# Minibinder variants against a Herbaspirillum HPt domain-containing protein

The target is an HPt domain-containing protein from Herbaspirillum.

Target sequence: MNDNQYQHINPEPLLEAMGGDAAACRHMFGTFAQSAPATFGRLEDAIKADDAQQVKREAHSLKSMTALVGAGPLTDMLKAIEQQSRAEPPQSAQPQLPELKKLFAAVAGEVRHYVEQVGVPH

Starting binder sequence: HKETFAERFKRLSETKSEEDLLEFVKDFFAKVVSKELGLDINEVKKDPDNIEFAKDLIEYLKKEL

Modelled complex:
């Protein structure tokens, strides 16, 4: 096993920032697990509806959460989707939705795995 | 002898002011996220979405700690 066992998340920057406090790191990742799926659902619905203002809002909100858990490629995709929604005229994110869903599911799955393995209280 | 995040959170929650607790969590969140996004830390701190997530974290931690 190397420095990071995960393919889609990276707990190391947050863990280092927290001084090695694994329980606190687990809680940060746990908050992602609790909050991010609802935000993603609203983003998906907004993309399907081509509602550029709502896409902008939900992509902006979600990308801070994905940055926190070290999901670089997903974060980059959300930045691009946010930029597309700001264009004149707005560019639809519907072409990206299949890959976005796949990547979010992979990230969310790894977050749940991390929470279950690291942050068990004594 | 460095105080952990969880120890500081608990101490602040007990000694008090919800404003001080929110500022602590906001500062920490902004430090990490601004580095990862390549953004100015003050822009991250002012962002209403990041403030709402910091509030979510506080509520989560109060239940867990």
């Amino acid at each position: 096993m190397n420095d990071n066992q995960y393919q889609h998340i990276n707990p190391e920057p947050l863990l280092e920032a927290m001084g090695g406090d694994a329980a606190a790191c687990r809680h940060m990742f746990g908050t992602f697990a609790q909050s991010a799926p609802a935000t993603f659902g609203r983003l998906e619905d907004a993309i399907k509806a081509d509602d550029a203002q709502q896409v902008k809002r939900e992509a902006h909100s979600l990308k801070s959460m994905t940055a926190l858990v070290g999901a670089g490629p997903l974060t980059d995709m959300l930045k691009a989707i946010e930029q597309q929604s700001r264009a004149e005229p707005p560019q639809s994110a519907q072409p990206q939705l299949p890959e976005l869903k796949k990547l979010f599911a992979a990230v969310a799955g790894e977050v749940r795995h991390y929470v279950e393995q690291v942050g068990v209280p004594h | 002898h460095k105080e952990t995040f969880a120890e500081r959170f608990k101490r602040l929650s007990e000694t008090k002011s919800e404003e001080d607790l929110l500022e602590f969590v906001k500062d920490f969140f902004a430090k990490v996220v601004s580095k990862e996004l390549g953004l100015d830390i003050n822009e991250v701190k002012k962002d209403p979405d990041n403030i709402e997530f910091a509030k979510d974290l506080i509520e989560y931690l109060k239940k867990e700690l």

All structures and binding outcomes described here are computed predictions, not measurements.

Round 1. Predicted affinity after A6R/D47T stands about level with that of the starting design. In binder helix 1, Arg6 forms a salt bridge with target Asp21, where Ala6 makes a backbone hydrogen bond. In a binder loop, Thr47 gives up the hydrogen bond and close packing of Asp47 with target His60. A gain and a loss may cancel, and neither edit is kept.

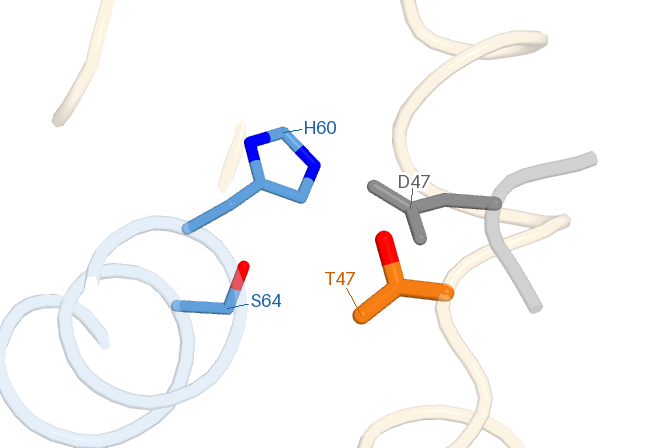
D47T beside target His60 and Ser64, with the old side chain in gray, the new one in orange and target residues in blue. The close-ups each come from a single predicted structure, whose polar contacts are dashed; the description keeps to bonds found in a majority of the models.

Round 2. The L65V variant is predicted to bind much like the starting design. Neither leucine nor valine at the binder's C-terminus makes lasting contact with the target. The hydrogen bond from binder Asn50 to target Ser64 disappears at no evident cost. The edit is set aside.

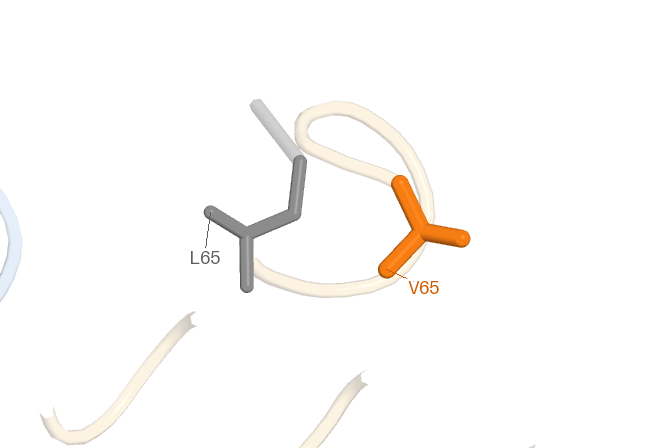
L65V, with the old binder overlaid on the new pose and no target residue near enough to draw.

Round 3. For this binder, L57V/Y60T is roughly neutral for predicted binding. In binder helix 4, Val57 retains the leucine's contact with target Met28 and adds Thr31. Binder Thr60 hydrogen-bonds to target Thr31, whereas Tyr60 rests against His27. The new contacts may compensate for the smaller side chains, and the starting design stays.

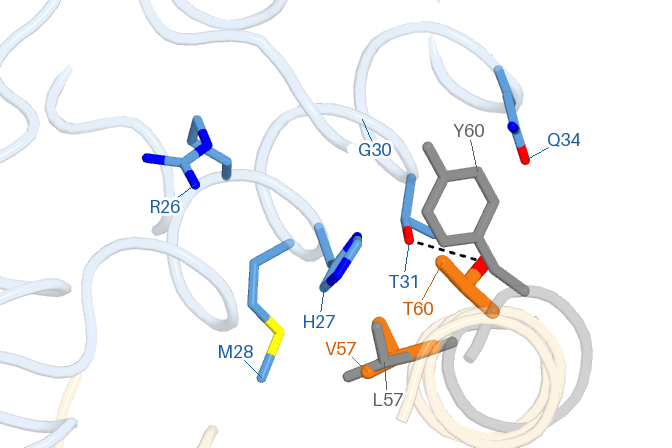
L57V/Y60T near target His27, Met28, Thr31 and Gln34.

Round 4. Computed affinity after R8K is essentially unchanged. The edit preserves a positive charge at a helix 1 position where neither side chain steadily engages the target, which probably explains the result. It is not retained.

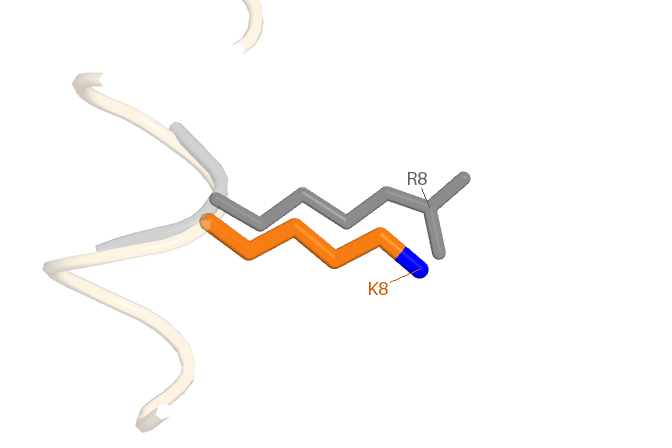
R8K, with no target residue close enough to show.

Round 5. For the T4S/Y60D variant, the modelled interface binds about as well as before. Binder Ser4 only grazes target Asp21, against which Thr4 packs. Binder Asp60 trades the tyrosine's contact with target His27 for a faint approach to Thr31 and Gln34, and binder Phe28 loses target Leu14. These contacts appear dispensable here, and neither edit is kept.

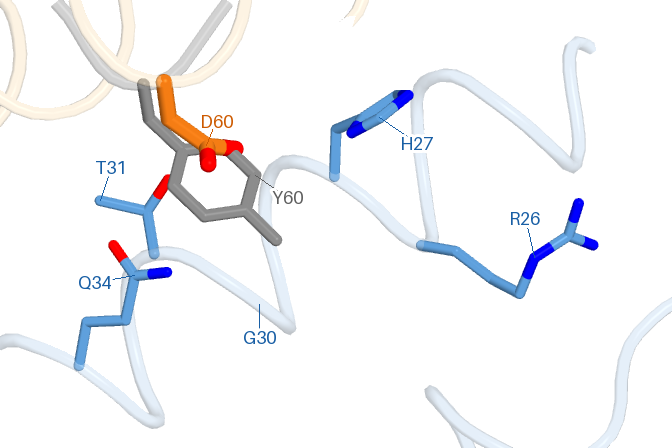
Y60D near target His27, Thr31 and Gln34.

Round 6. D49S/F53E hinders predicted binding and is dropped. In binder helix 4, Phe53 lies against target Thr31, Met65 and Leu68, of which Glu53 retains only Met65. Binder Ser49 hydrogen-bonds to target His60 in place of the aspartate's contact with Ser61. A carboxylate on a largely nonpolar patch is a plausible cause, although the edits are not separated. A new salt bridge from binder Lys35 to target Glu16 does not rescue the variant.

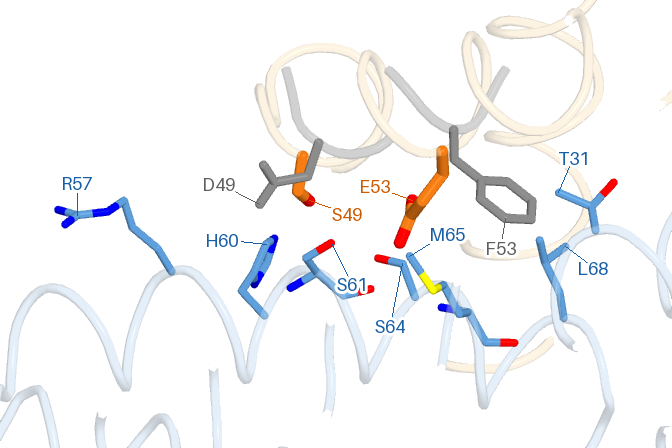
D49S/F53E among target Thr31, His60, Ser61, Met65 and Leu68.

Round 7. Predicted affinity after L57F/Y60D stands above that of the starting design. Binder Leu57 contacts only target Met28, whereas Phe57 spans His27, Met28 and Thr31. Binder Asp60 replaces the tyrosine's packing against target His27 with a hydrogen bond to Thr31. The ring at 57 may cover this target helix more fully, but the gain belongs to the pair. Both edits are carried forward in the best design so far.

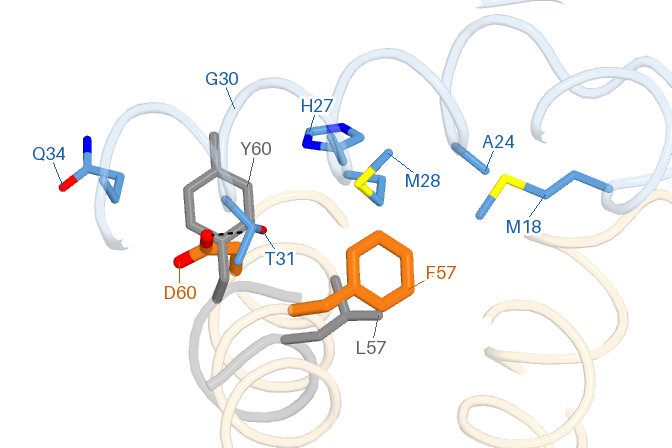
L57F/Y60D facing target Met18, Ala24, His27, Met28 and Thr31.

Round 8. The T4Y variant is predicted to bind worse than the best design so far. In a binder loop, Tyr4 sits against target Asp21, which Thr4 now only brushes. The added contact does not explain the decline, and Thr4 stays.

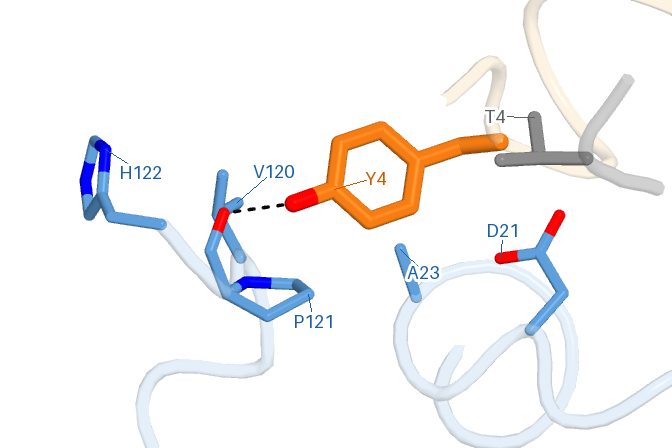
T4Y near target Asp21, Ala23 and His122, with the old binder overlaid on the new pose.

Round 9. For this binder, N50F helps predicted binding and is carried forward. In helix 4, Phe50 loses the asparagine's hydrogen bond to target Ser64 and hardly reaches that residue. Elsewhere, binder Phe29 gains target Met18, binder Glu36 gains target Pro13, binder Leu37 exchanges target Lys63 for Thr75, and binder Val32 loses target Leu14. The benefit may be indirect, through a change in how helix 2 sits on the target.

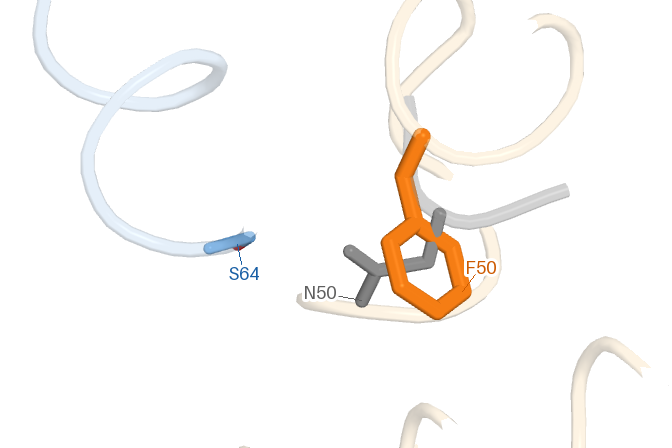
N50F beside target Ser64.

Round 10. Computed affinity after V33F falls far below that of the best design so far. In binder helix 2, both side chains meet target Ser64, Ala67 and Leu68. The ring therefore adds bulk without finding new partners, and probably crowds a site that valine already fills. Val33 stays.

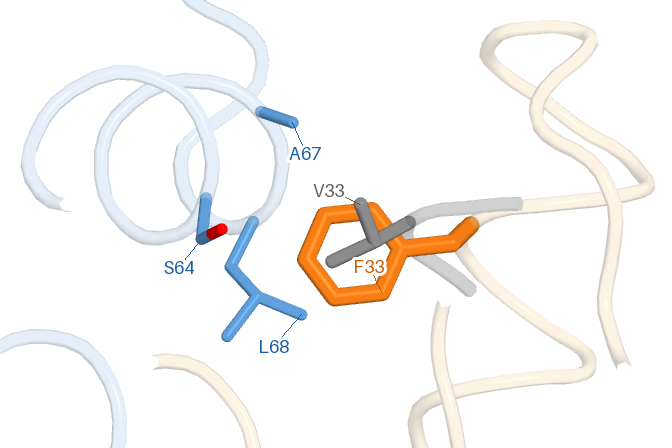
V33F against target Ser64, Ala67 and Leu68.

Round 11. For the F57P variant, the modelled interface binds far worse. Binder Pro57 keeps target Met28 but loses His27 and Thr31, and binder Phe29 loses target Leu14 and Met18. Proline also lacks the backbone NH needed for helical hydrogen bonding, so it may distort helix 4. The edit is rejected.

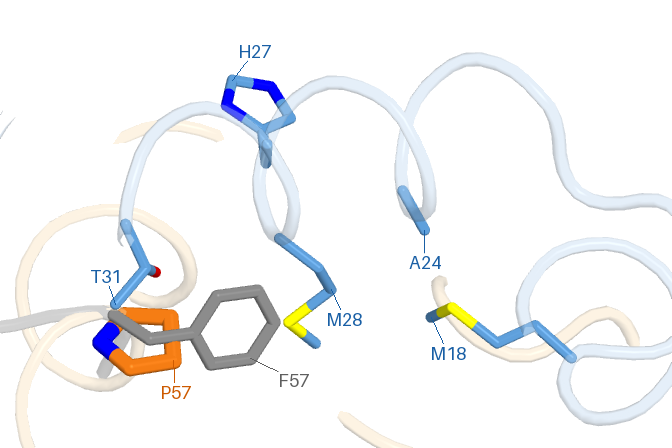
F57P near target His27, Met28 and Thr31.

Round 12. D49W greatly hinders predicted binding. Binder Asp49 at this stage forms a salt bridge with target Arg42 and a hydrogen bond with Ser61, despite lying near the like-charged Glu58. Trp49 instead contacts target Ser35, Ser61 and Met65 and hydrogen-bonds to Thr39. The broader contact apparently cannot offset the lost charge pairing or the bulk of the indole, and Asp49 stays.

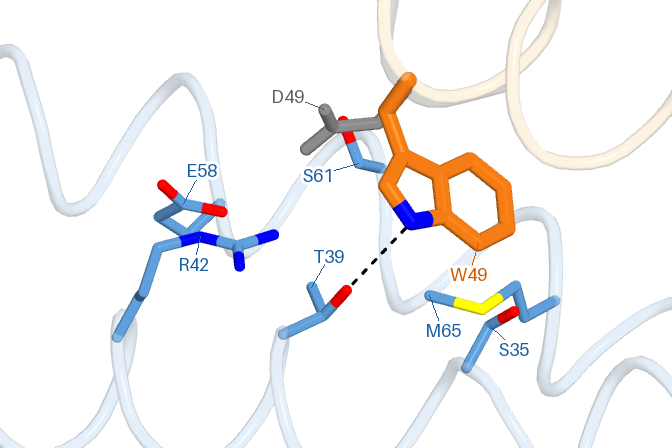
D49W among target Ser35, Thr39, Arg42, Glu58, Ser61 and Met65.

Round 13. Predicted affinity after E36W stands below that of the best design so far. Both side chains touch target Pro13 from binder helix 2, but in the variant binder Phe29 loses target Leu14 and Met18. The large ring may shift the helix away from these nonpolar partners. Glu36 is retained.

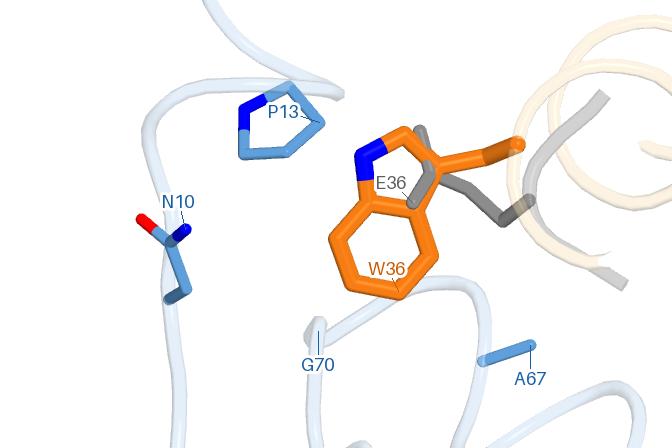
E36W near target Asn10, Pro13, Ala67 and Gly70.

Round 14. The F57Q variant is expected to bind far worse and is discarded. Binder Gln57 touches and hydrogen-bonds to target Thr31 but gives up His27 and Met28. Binder Phe53 also loses target Met28. A hydrogen bond seems a poor substitute for nonpolar cover over this methionine.

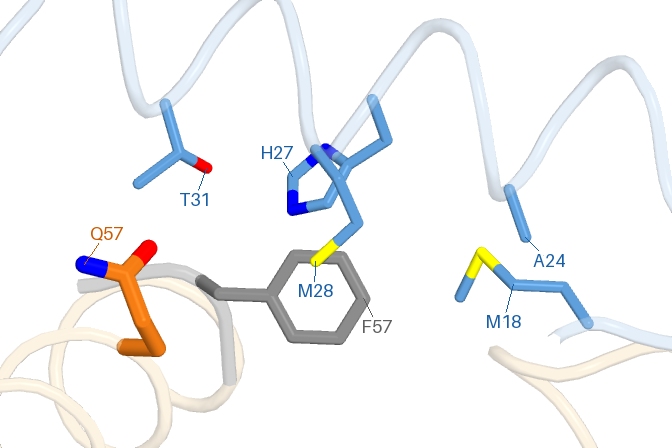
F57Q beside target His27, Met28 and Thr31.

Round 15. For this binder, F57W hinders predicted binding, though less than proline or glutamine does. Trp57 reaches target His27, Met28 and Thr31, just as Phe57 does, so the contacts do not account for the loss. The larger indole may simply fit less well, and Phe57 stays.

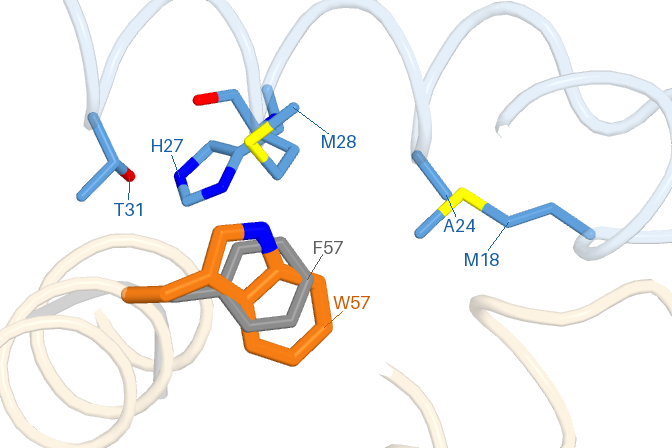
F57W with target Met18, Ala24, His27, Met28 and Thr31.

Round 16. Computed affinity after D49N/F53R is lower than that of the best design so far. Binder Asn49 still touches target Ser61 but loses the hydrogen bond to it and the salt bridge to Arg42. Binder Phe53 covers target Met28, Thr31, Phe32, Met65 and Leu68, while Arg53 reaches only Met65. As in round 6, a charge at 53 accompanies lost nonpolar packing, but either edit could be responsible. Neither is kept.

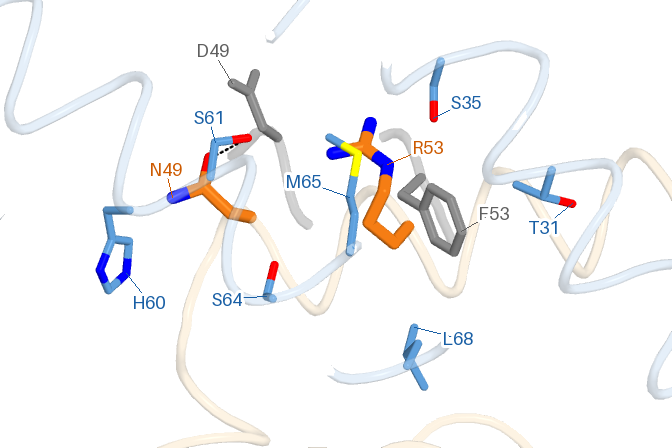
D49N/F53R among target Thr31, Ser35, Ser61, Met65 and Leu68.

Round 17. For the D56N/F57K variant, the modelled interface binds far worse. Binder Asn56 loses the aspartate's hydrogen bond to target Ser35, and binder Lys57 offers only a hydrogen bond to target Thr31 in place of the ring's packing. The resemblance to round 14 suggests that losing Phe57 could suffice, although D56N may contribute. Both edits are dropped.

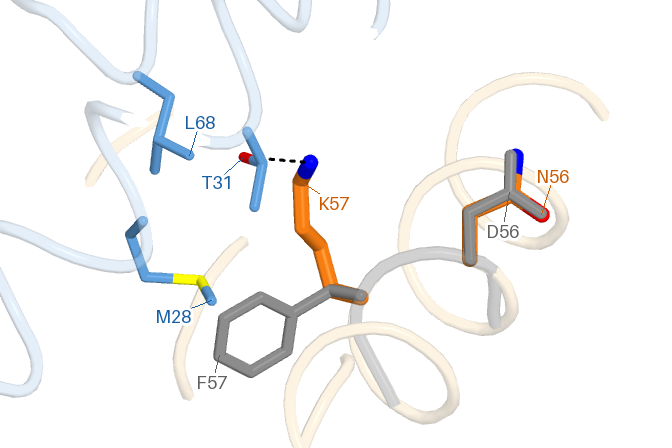
D56N/F57K near target Met28, Thr31 and Leu68, with the old binder overlaid on the new pose.

Round 18. F28V greatly helps predicted binding and is carried forward. In binder helix 2, Val28 keeps the phenylalanine's contacts with target Ala17 and Met18. Binder Val32 gains target Pro13 and Leu14, and binder Glu36 moves from target Pro13 to Ala67. The smaller side chain may let the helix settle more snugly, outweighing the contacts lost from binder Leu37 and Asp56 to target Thr75 and Ser35, respectively.

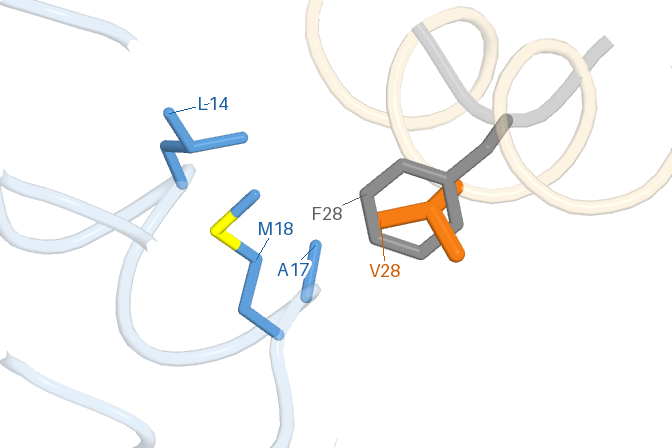
F28V against target Leu14, Ala17 and Met18.

Round 19. Predicted affinity after D47N stands below that of the best design so far. Binder Asn47 keeps the hydrogen bond to target His60, but neither it nor binder Asp49 still packs against that histidine. Binder Phe29 and Val33 also lose target Met18 and Ala67, respectively. Aspartate may position the loop better in this design, although its replacement is tolerated alongside A6R in round 1. Asp47 stays.

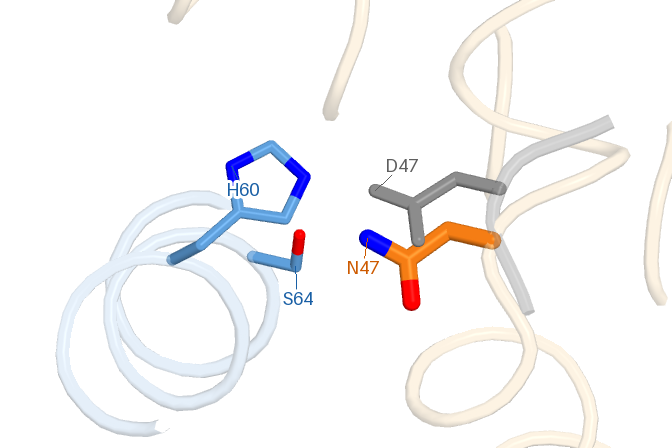
D47N beside target His60 and Ser64.

The best design overall is the round 18 variant, which carries F28V/N50F/L57F/Y60D. It is predicted to bind far better than the starting design, and its interface is modelled with confidence.

Final binder sequence: HKETFAERFKRLSETKSEEDLLEFVKDVFAKVVSKELGLDINEVKKDPDFIEFAKDFIEDLKKEL

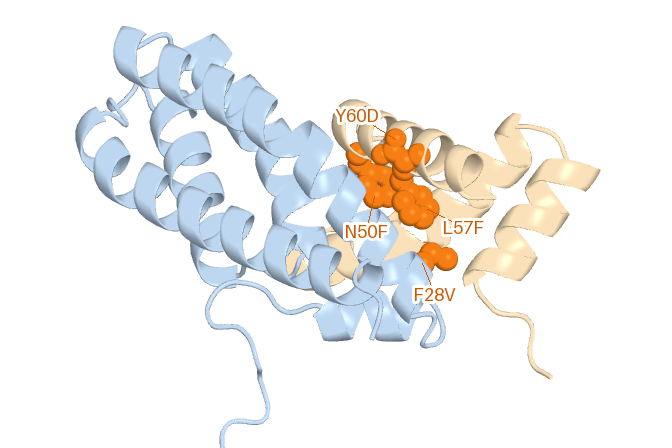
The final complex, with the target in pale blue, the binder in pale orange and the F28V/N50F/L57F/Y60D side chains as orange spheres.

Against this target, the predictions favor a nonpolar core of carefully sized side chains. From binder helix 4, Phe53 covers the target patch around Met28, Phe32, Met65 and Leu68, while Phe57 meets target Met18, His27 and Met28. From helix 2, binder Phe29 and the compact Val28, Val32 and Val33 cover target Pro13, Leu14, Ala17, Met18, Ala67 and Leu68, with binder Leu37 against target Lys63 and Ala67. Phenylalanine is also favored over asparagine at binder position 50, despite little direct contact.

Around that core, the favored design places binder Asp47 and Asp49 by target His60 and Ser61, and binder Asp60 by target His27 and Thr31, although position 60 appears tolerant. The predictions argue against large aromatic residues at binder positions 4, 28, 33, 36 and 49, and against proline, polar side chains or tryptophan at 57. A charge at 53 is probably unfavorable too, though it is tested only alongside edits at 49.